# Nanobody mutations at the surface of a PemK/MazF family toxin

Target, a type II toxin-antitoxin PemK/MazF family toxin from Bacillaceae: MKPGDIYNVDFPFKPPFPPDGNNSKKRPALIIAISPDGTALALMVKITGSAPTLKYPNRIEIVHWSQANLDKESYAEIDTEEQFDLKEANTYRGTLNPLDFNNILSEYIKLKSRTRHTRRPAR

Starting nanobody (VHH): QVQLVESGGGLVQPGGSLRLSCAASRSTYIIIIMGWYRQAPGKERESVASHFVDGGTNYADSVKGRFTISRDNAKNTVYLQMNSLKPEDTAVYYCTTESSLSDEESWGQGTQVTVSS

Modelled complex:
Amino acid sequence: MKPGDIYNVDFPFKPPFPPDGNNSKKRPALIIAISPDGTALALMVKITGSAPTLKYPNRIEIVHWSQANLDKESYAEIDTEEQFDLKEANTYRGTLNPLDFNNILSEYIKLKSRTRHTRRPAR
Amino acid sequence: QVQLVESGGGLVQPGGSLRLSCAASRSTYIIIIMGWYRQAPGKERESVASHFVDGGTNYADSVKGRFTISRDNAKNTVYLQMNSLKPEDTAVYYCTTESSLSDEESWGQGTQVTVSS
């Protein structure tokens, strides 16, 4: 597992939970960082047809989605992040083209930088 | 919440050097941005330098070529090497961090840098 890889990772459902008792499901996720202590940070990947870009400003296009073993037009949601332990049994799906990965990571960092100036100051 | 411990400030003559350090406490979250802001008396707080999780850096125009930011990921520590210091660099310097999954940035208490003859 390395930054740029896509794994199927558990994302928790929001309440109300499904009636089958399953409170999470596997979703494609882009690995963007790994800590020295064995924790990975990932962004949710949306596999969808034509996405209206004006309504979803935090969806960044994966231009080379077929190279990444994605079935159709796909996006990284740079505001939908999750962390997990590398010891979890997650399934490899594909790897982003470096141009797509670098673009998505750059947009994620820009988003983190902009939100610093709009937050309440620490007490 | 990440706790920050700053060190390395002081009084120095023009043309001198200082090295600031900022150690972040261990956290379950991945630190995405570590950086330095400064505030001089009567001025607004300004960004000085930032180090990003991808290894990228950014500098204010007023410090480019004189200041260098670096990070030791194993220690969650950022350093600011300040060379060719000028009286205009006199300020309180603040370490800041931005982590994954957090809506709040963390700030240090600040360390005074004074550049005077």
């Amino acid at each position: 597992m390395k930054p740029g890889d896509i794994y199927n990772v558990d994302f928790p459902f929001k309440p109300p939970f499904p009636p089958d008792g399953n409170n999470s499901k596997k979703r494609p996720a882009l690995i963007i960082a790994i800590s020295p202590d064995g924790t990975a940070l990932a962004l949710m990947v949306k596999i969808t047809g034509s996405a209206p870009t004006l309504k979803y400003p935090n969806r960044i296009e994966i231009v080379h989605w077929s190279q990444a073993n994605l079935d159709k037009e796909s996006y990284a949601e740079i505001d939908t992040e999750e962390q997990f332990d590398l010891k979890e049994a997650n399934t490899y799906r594909g790897t982003l083209n470096p141009l797509d990965f670098n673009n998505i990571l750059s947009e994620y960092i820009k988003l983190k930088s902009r939100t610093r100036h709009t937050r309440r100051p620490a007490r | 919440q990440v706790q920050l411990v700053e060190s390395g400030g002081g009084l120095v003559q023009p043309g001198g050097s200082l090295r600031l350090s900022c150690a972040a406490s261990r956290s379950t979250y991945i630190i995405i941005i570590m950086g330095w802001y400064r505030q001089a008396p009567g001025k607004e707080r300004e960004s000085v330098a930032s180090h990003f999780v991808d290894g990228g850096t950014n500098y204010a125009d007023s410090v480019k070529g004189r200041f260098t930011i670096s990070r030791d990921n194993a220690k969650n520590t950022v350093y600011l090497q300040m060379n060719s210091l000028k009286p205009e660099d006199t300020a309180v310097y603040y370490c800041t961090t931005e982590s994954s999954l957090s809506d709040e940035e963390s700030w240090g208490q600040g360390t005074q840098v004074t550049v005077s003859s």

The site spans target strands (A33 to S35, T39 to L41, E81 to Q83), a helix running through L105, Y108, I109, K112 and S113, and an arginine-rich tail from R116 onward. In the starting binder, CDR1 reaches the strands and helix, CDR2 lies against the helix, and CDR3 extends from the strands to the tail. Numbering is sequential along each chain, without an antibody numbering scheme.

All structures and binding effects described here are computed, not measured. Each variant is made from, and compared with, the running best, initially the starting nanobody.

## S50R + F52Q + L101I

This variant is a large predicted loss, and it cannot be placed reliably on the target. In CDR2, F52 had rested against target I109, while S50 had no steady contact. In CDR3, L101 had lain against target E81 and Q83. Replacing an aromatic ring with a polar amide may weaken the hydrophobic contact, but the effects cannot be separated.

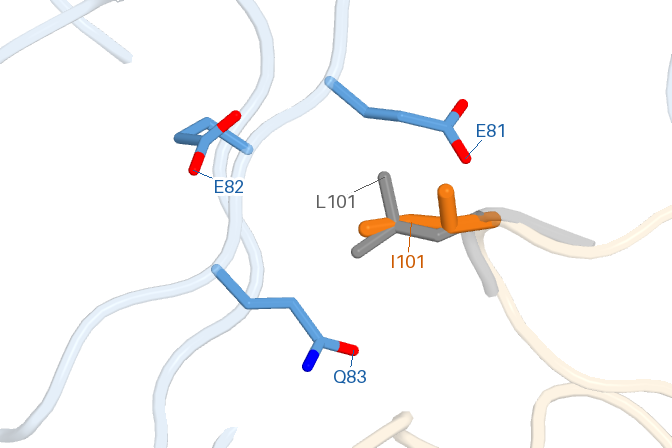
L101I beside target E81, E82 and Q83, with the old side chain gray, the new one orange and target residues blue. The close-ups each come from a single predicted structure, whose polar contacts are dashed; the description keeps to bonds found in a majority of the models.

## I33L + F52H + S100I

These mutations are predicted to be strongly deleterious, leaving the binding mode uncertain. I33 in CDR1 had contacted target K112, S113 and R116, and S100 in CDR3 had touched target L41 and hydrogen-bonded to Q83. Isoleucine may be too bulky at 100, and histidine may be too polar a partner for target I109.

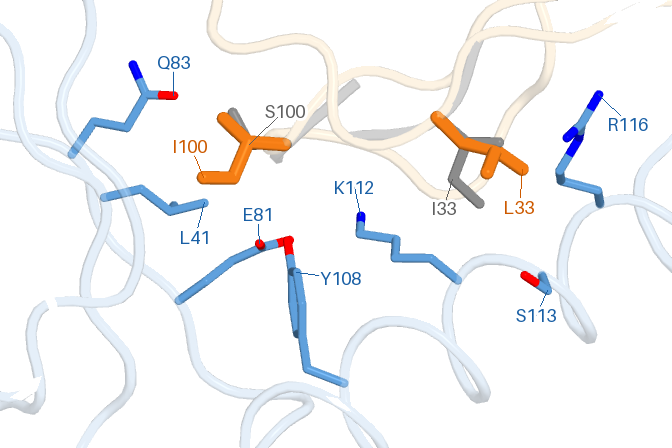
S100I and I33L laid onto the earlier pose, near target L41, Q83, K112, S113 and R116.

## T28S + I33L + E98T

The result is a poorer predicted binder with no dependable placement. T28 in CDR1 had bonded to target Q83 through its backbone, which serine could also do. E98 in CDR3 had lain against target K112 and R116. Both variants containing I33L lose, hinting that side-chain shape matters at 33, though neither isolates it.

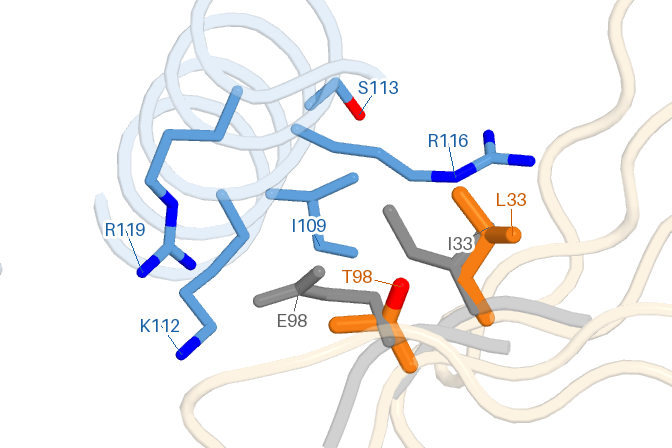
I33L and E98T near target K112, S113 and R116.

## E104R

E104R gives a predicted gain and becomes the running best. The CDR3 glutamate had only grazed target R119, whereas the arginine lies against it, bringing two positive charges close. Arginines can stack their flat guanidinium groups, which might offset the repulsion, but the contacts do not clearly explain the gain.

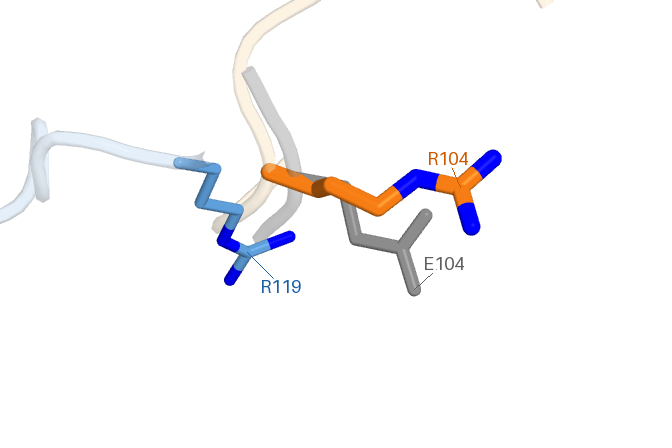
E104R beside target R119.

## I32H + I33F + E105R

This combination is predicted to be severely damaging, and no credible complex emerges. The CDR1 isoleucines had fitted against the target helix, I32 at Y108 and K112, and I33 around S113. Rigid rings may fit there less well. In CDR3, E105R also puts a positive charge where glutamate had lightly touched target R116 and H117.

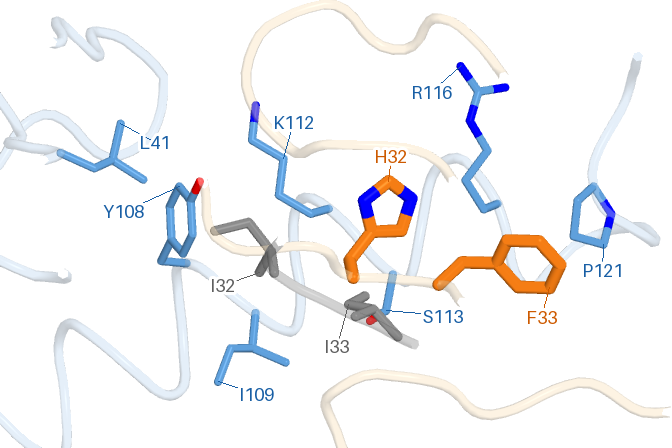
I32H and I33F near target Y108, K112, S113 and R116.

## T28S + Y29R + S100A

Together these are predicted to be beneficial, and all three join the running best. S28 keeps the backbone hydrogen bond to target Q83, and R29 in CDR1 only brushes Q83, as tyrosine did. A100 retains the contact with target L41 but gives up serine's hydrogen bond to Q83. A small nonpolar group may suit the neighboring leucine, although the contacts do not identify the source of the gain.

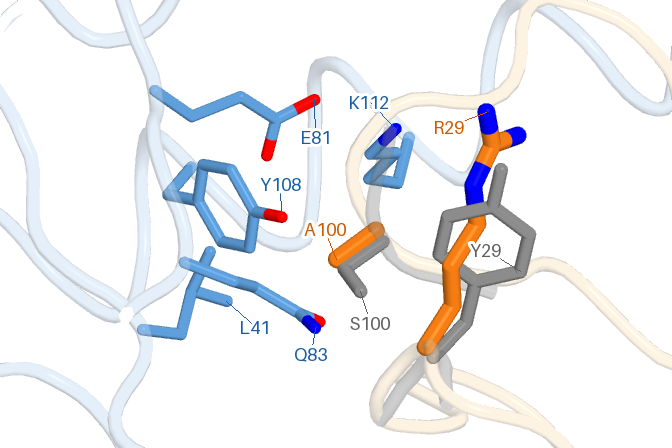
S100A and Y29R with target L41, E81 and Q83.

## S50D + L101Y + E105Q

The variant is predicted to be neutral and is not kept. D50 turns a hydrogen bond to target R116 into a salt bridge, and binder E98 gains one to the same arginine. Y101 keeps the backbone bond to target E81, extends to E82 and bonds to the Q83 backbone. Q105 settles against R116. The cost of removing water from polar groups may cancel these added contacts.

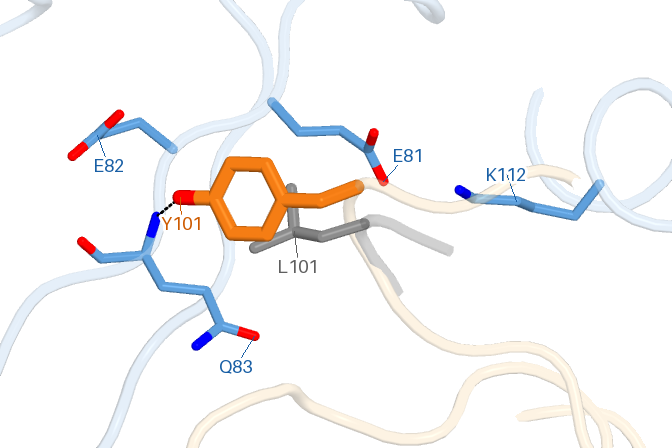
L101Y near target E81, E82, Q83 and K112.

## D54N + E98L + S99G

A predicted gain makes this variant the running best. N54 in CDR2 keeps the contacts with target L105 and I109 without placing a charge beside these hydrophobic residues. L98 lies against target K112 and R116, which glutamate had only skimmed in the previous running best; their long aliphatic stems are plausible partners for leucine. G99 loses the backbone bond to K112.

Elsewhere, binder I30 reaches target I34, and binder D103 forms hydrogen bonds with target H117, including one between backbones. Binder I33 loses contact with K112, and binder T96 loses its bond to R116. Glycine may let CDR3 settle differently, but no single mutation can be credited.

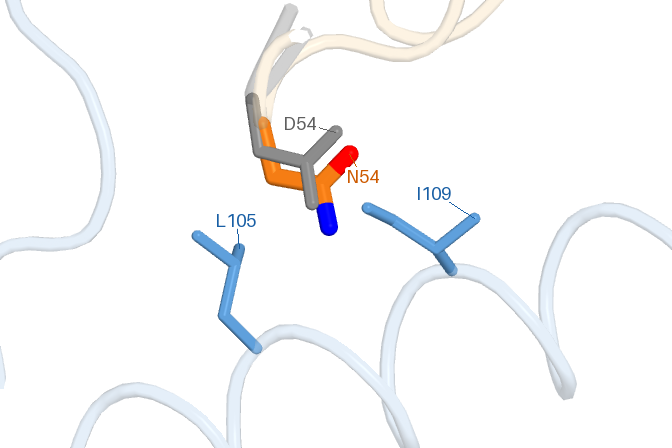
D54N beside target L105 and I109.

## I30L + S102I + E105D

These changes bring a large predicted loss and a different binding mode. I30 in CDR1 had nestled among target A33, I34, S35, A40 and L41, with a backbone bond to Q83; L30 instead meets K112 and R116. In CDR3, S102 had bonded through its backbone to target K112, whereas I102 touches L105.

E105 had formed a salt bridge with target R116 and hydrogen bonds with T118 and the H117 backbone. D105 has no steady contact. Even conservative changes in branching or reach may therefore disrupt this interface.

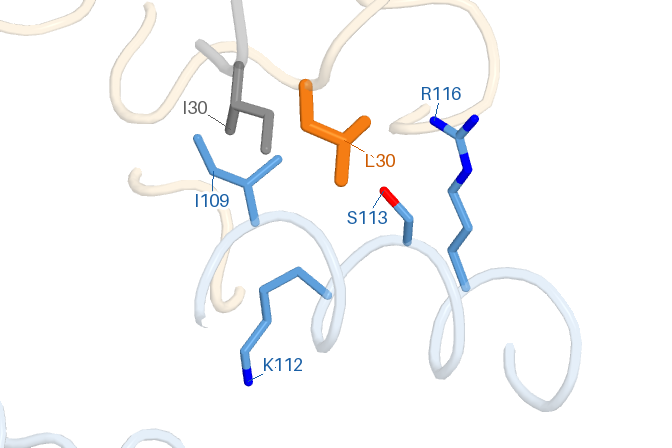
I30L near target I109, K112, S113 and R116, with the old binder laid onto the new pose.

## F52P

F52P alone is predicted to be strongly deleterious. Proline still touches target I109, but the binder shifts. S28 and I30 lose their backbone bonds to target Q83, and I32 leaves target K112 and gains L41. New contacts from I33 to target I109 and from A100 to K112 evidently do not compensate. The aromatic ring, or a backbone free of proline's constraint, probably helps hold CDR1 in register.

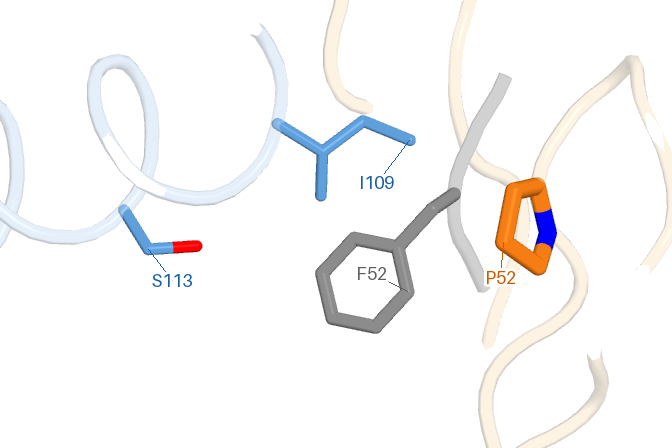
F52P near target I109 and S113.

## I32W + R104H + E105S

This is a much poorer predicted binder, with a shifted placement. W32 abandons target Y108 and K112 for the strand patch around A33 and L41, and hydrogen-bonds to Q83. Binder I30 loses target A33 and I34, suggesting that tryptophan displaces it, and S28 loses its bond to Q83. At the tail, H104 has no steady partner and S105 only grazes target R116.

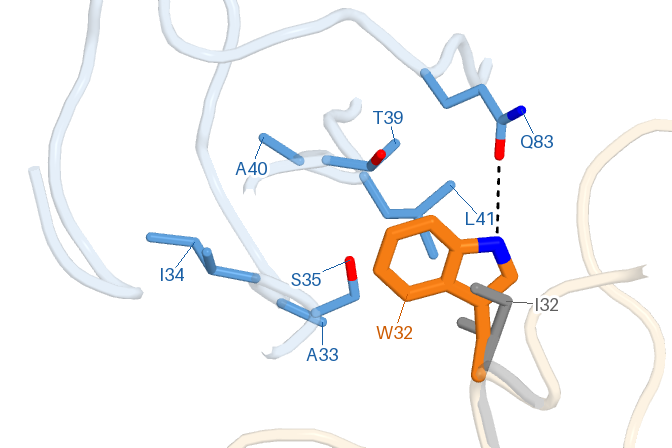
I32W among target A33, I34, S35, L41 and Q83, with the old binder laid onto the new pose.

## V53T + L98T + G99Q

The combination is predicted to be damaging. V53 in CDR2 had rested against target I109, which the more polar threonine only brushes. T98 keeps the contacts with target K112 and R116 and adds a hydrogen bond to R116, while Q99 stays marginal to K112. Despite some added packing elsewhere, I30 loses target I34 and D103 loses its bonds with target H117. Weaker hydrophobic contact or a less flexible CDR3 could be responsible.

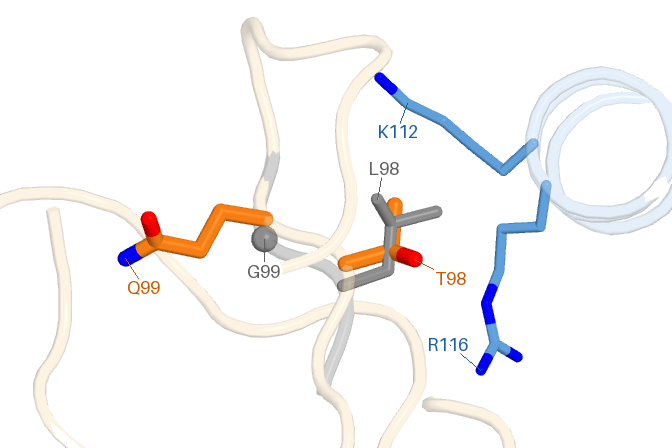
L98T and G99Q near target K112 and R116.

## N54Y + R104L + E105Y

A large predicted loss follows, with no trustworthy model of the complex. Y54 adds bulk where asparagine met target L105 and I109, and L104 replaces the arginine near target R119. Y105 cannot reproduce the salt bridge with target R116, a plausible but unisolated cause.

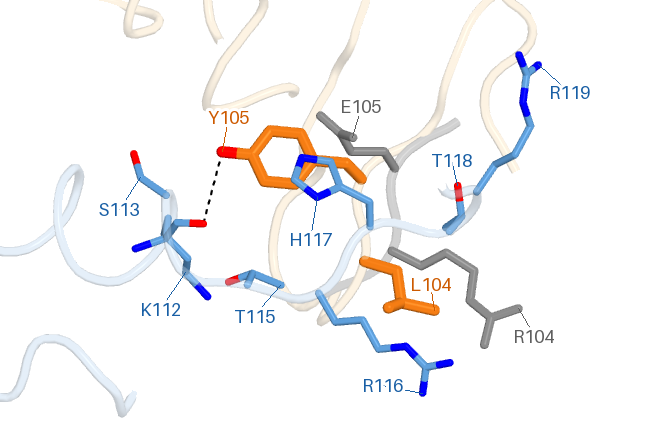
E105Y and R104L near target R116, H117, T118 and R119.

## S28E + R29F + I30M

Changing these adjacent CDR1 residues is predicted to be severely damaging, and the binder's position becomes uncertain. S28 and I30 had bonded to target Q83 through their backbones, while R29 was peripheral. Flexible methionine may fill the patch around target A33 and L41 less well than compact isoleucine.

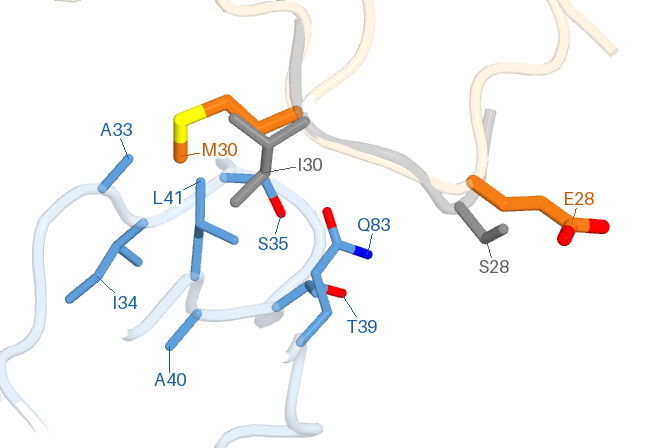
I30M and S28E laid onto the earlier pose, near target A33, S35, L41 and Q83.

## V53I

V53I is predicted to be tolerated, with no clear gain, so valine stays. Isoleucine keeps the hydrophobic contact with target I109. Binder I33 and G99 regain contacts with target K112, while I30 loses target I34 and D103 loses a bond to target H117. The position appears to have room for an extra carbon.

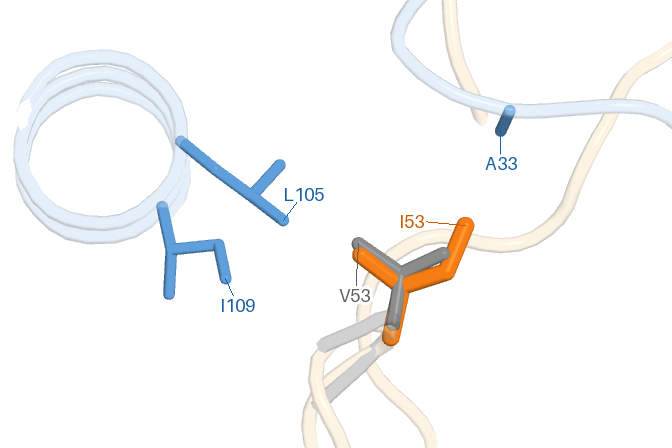
V53I near target A33, L105 and I109.

## I32N + V53I + L101I

This variant is a far poorer predicted binder and lacks a reliable placement. Since V53I is neutral alone, suspicion falls on the other mutations. N32 puts a polar amide where isoleucine met target Y108 and K112, and I101 moves the side-chain branch closer to a backbone that had bonded to target E81.

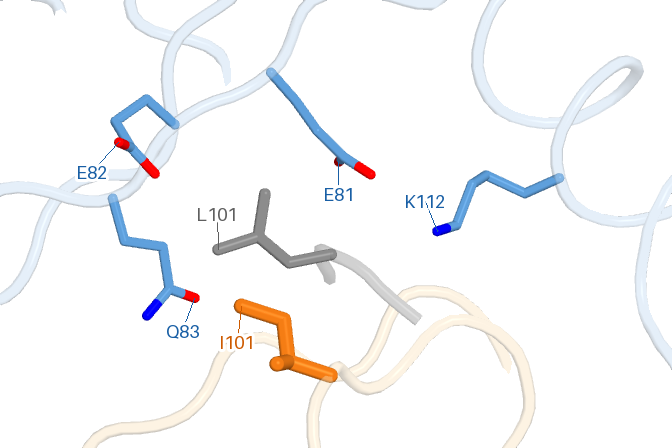
L101I laid onto the earlier pose, near target E81, E82, Q83 and K112.

## S50T

S50T is predicted to be neutral and is not carried forward. Neither serine nor threonine holds a steady target contact in this background, which may explain the indifference. Binder I33 gains contacts with target K112 and R116 without a clear benefit.

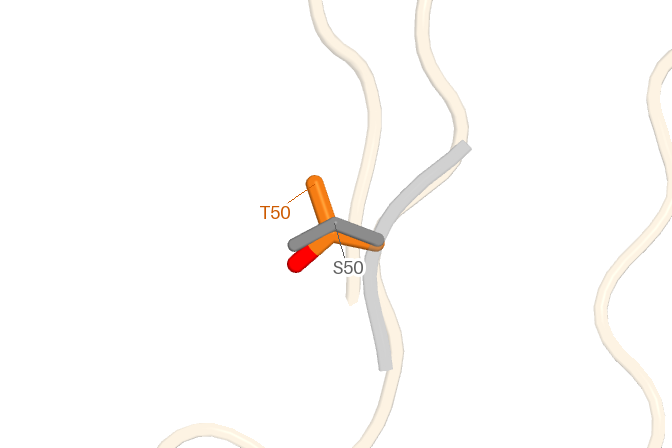
S50T, with no target residue close enough to be drawn.

## I30Y + I33A + A100L

These mutations produce a large predicted loss, and the binding mode is unresolved. I30 and A100 had both contacted target L41, so enlarging them together may overcrowd that patch. Alanine at binder position 33 also shortens the side chain that had reached target S113.

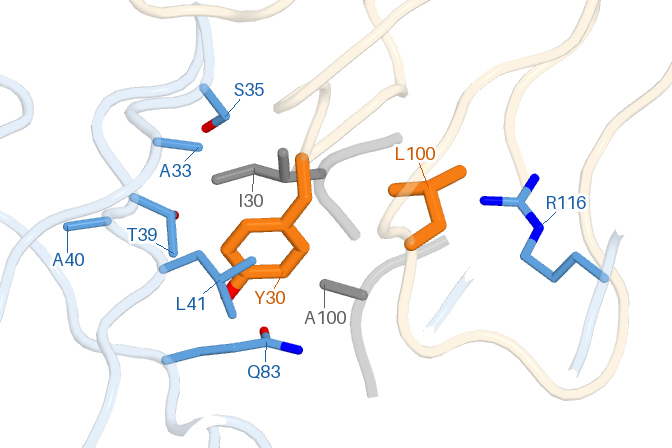
I30Y and A100L near target A33, S35, A40, L41 and Q83.

## The resulting design

The overall best carries T28S + Y29R + D54N + E98L + S99G + S100A + E104R. It is a much better predicted binder than the start, with a confidently modelled interface in which framework Y94 and W107 also meet the target tail.

Final sequence: QVQLVESGGGLVQPGGSLRLSCAASRSSRIIIIMGWYRQAPGKERESVASHFVNGGTNYADSVKGRFTISRDNAKNTVYLQMNSLKPEDTAVYYCTTLGALSDRESWGQGTQVTVSS

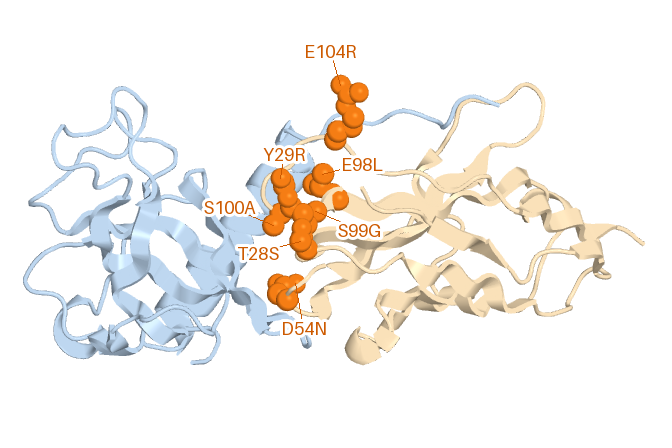
The final complex, with the target pale blue, the binder pale orange and side chains that differ from the start as orange spheres.

## What the predictions favor at this site

On the target strands, the predictions favor compact hydrophobic side chains: binder I30 in the patch around A33 and L41, with a small residue at 100. Backbone hydrogen bonds from binder positions 28, 30 and 101 secure target Q83 and E81.

Along the target helix, they favor isoleucine at binder positions 32 and 33, phenylalanine at 52, and valine or isoleucine at 53, covering Y108, I109, K112 and S113. Uncharged N54 and L98 and flexible G99 are favored as a group.

At the target tail, binder D103 bonds with H117, and E105 supplies the charge and reach to engage R116 and T118. Arginine is preferred to glutamate at 104 despite neighboring target R119, so charge alone is a poor guide.

The predictions argue against proline at 52 and, less directly because the mutations come in groups, against reshaping the CDR1 isoleucines, enlarging position 100, placing isoleucine at 101 or shortening E105. Extra polar contacts do not by themselves ensure a predicted gain.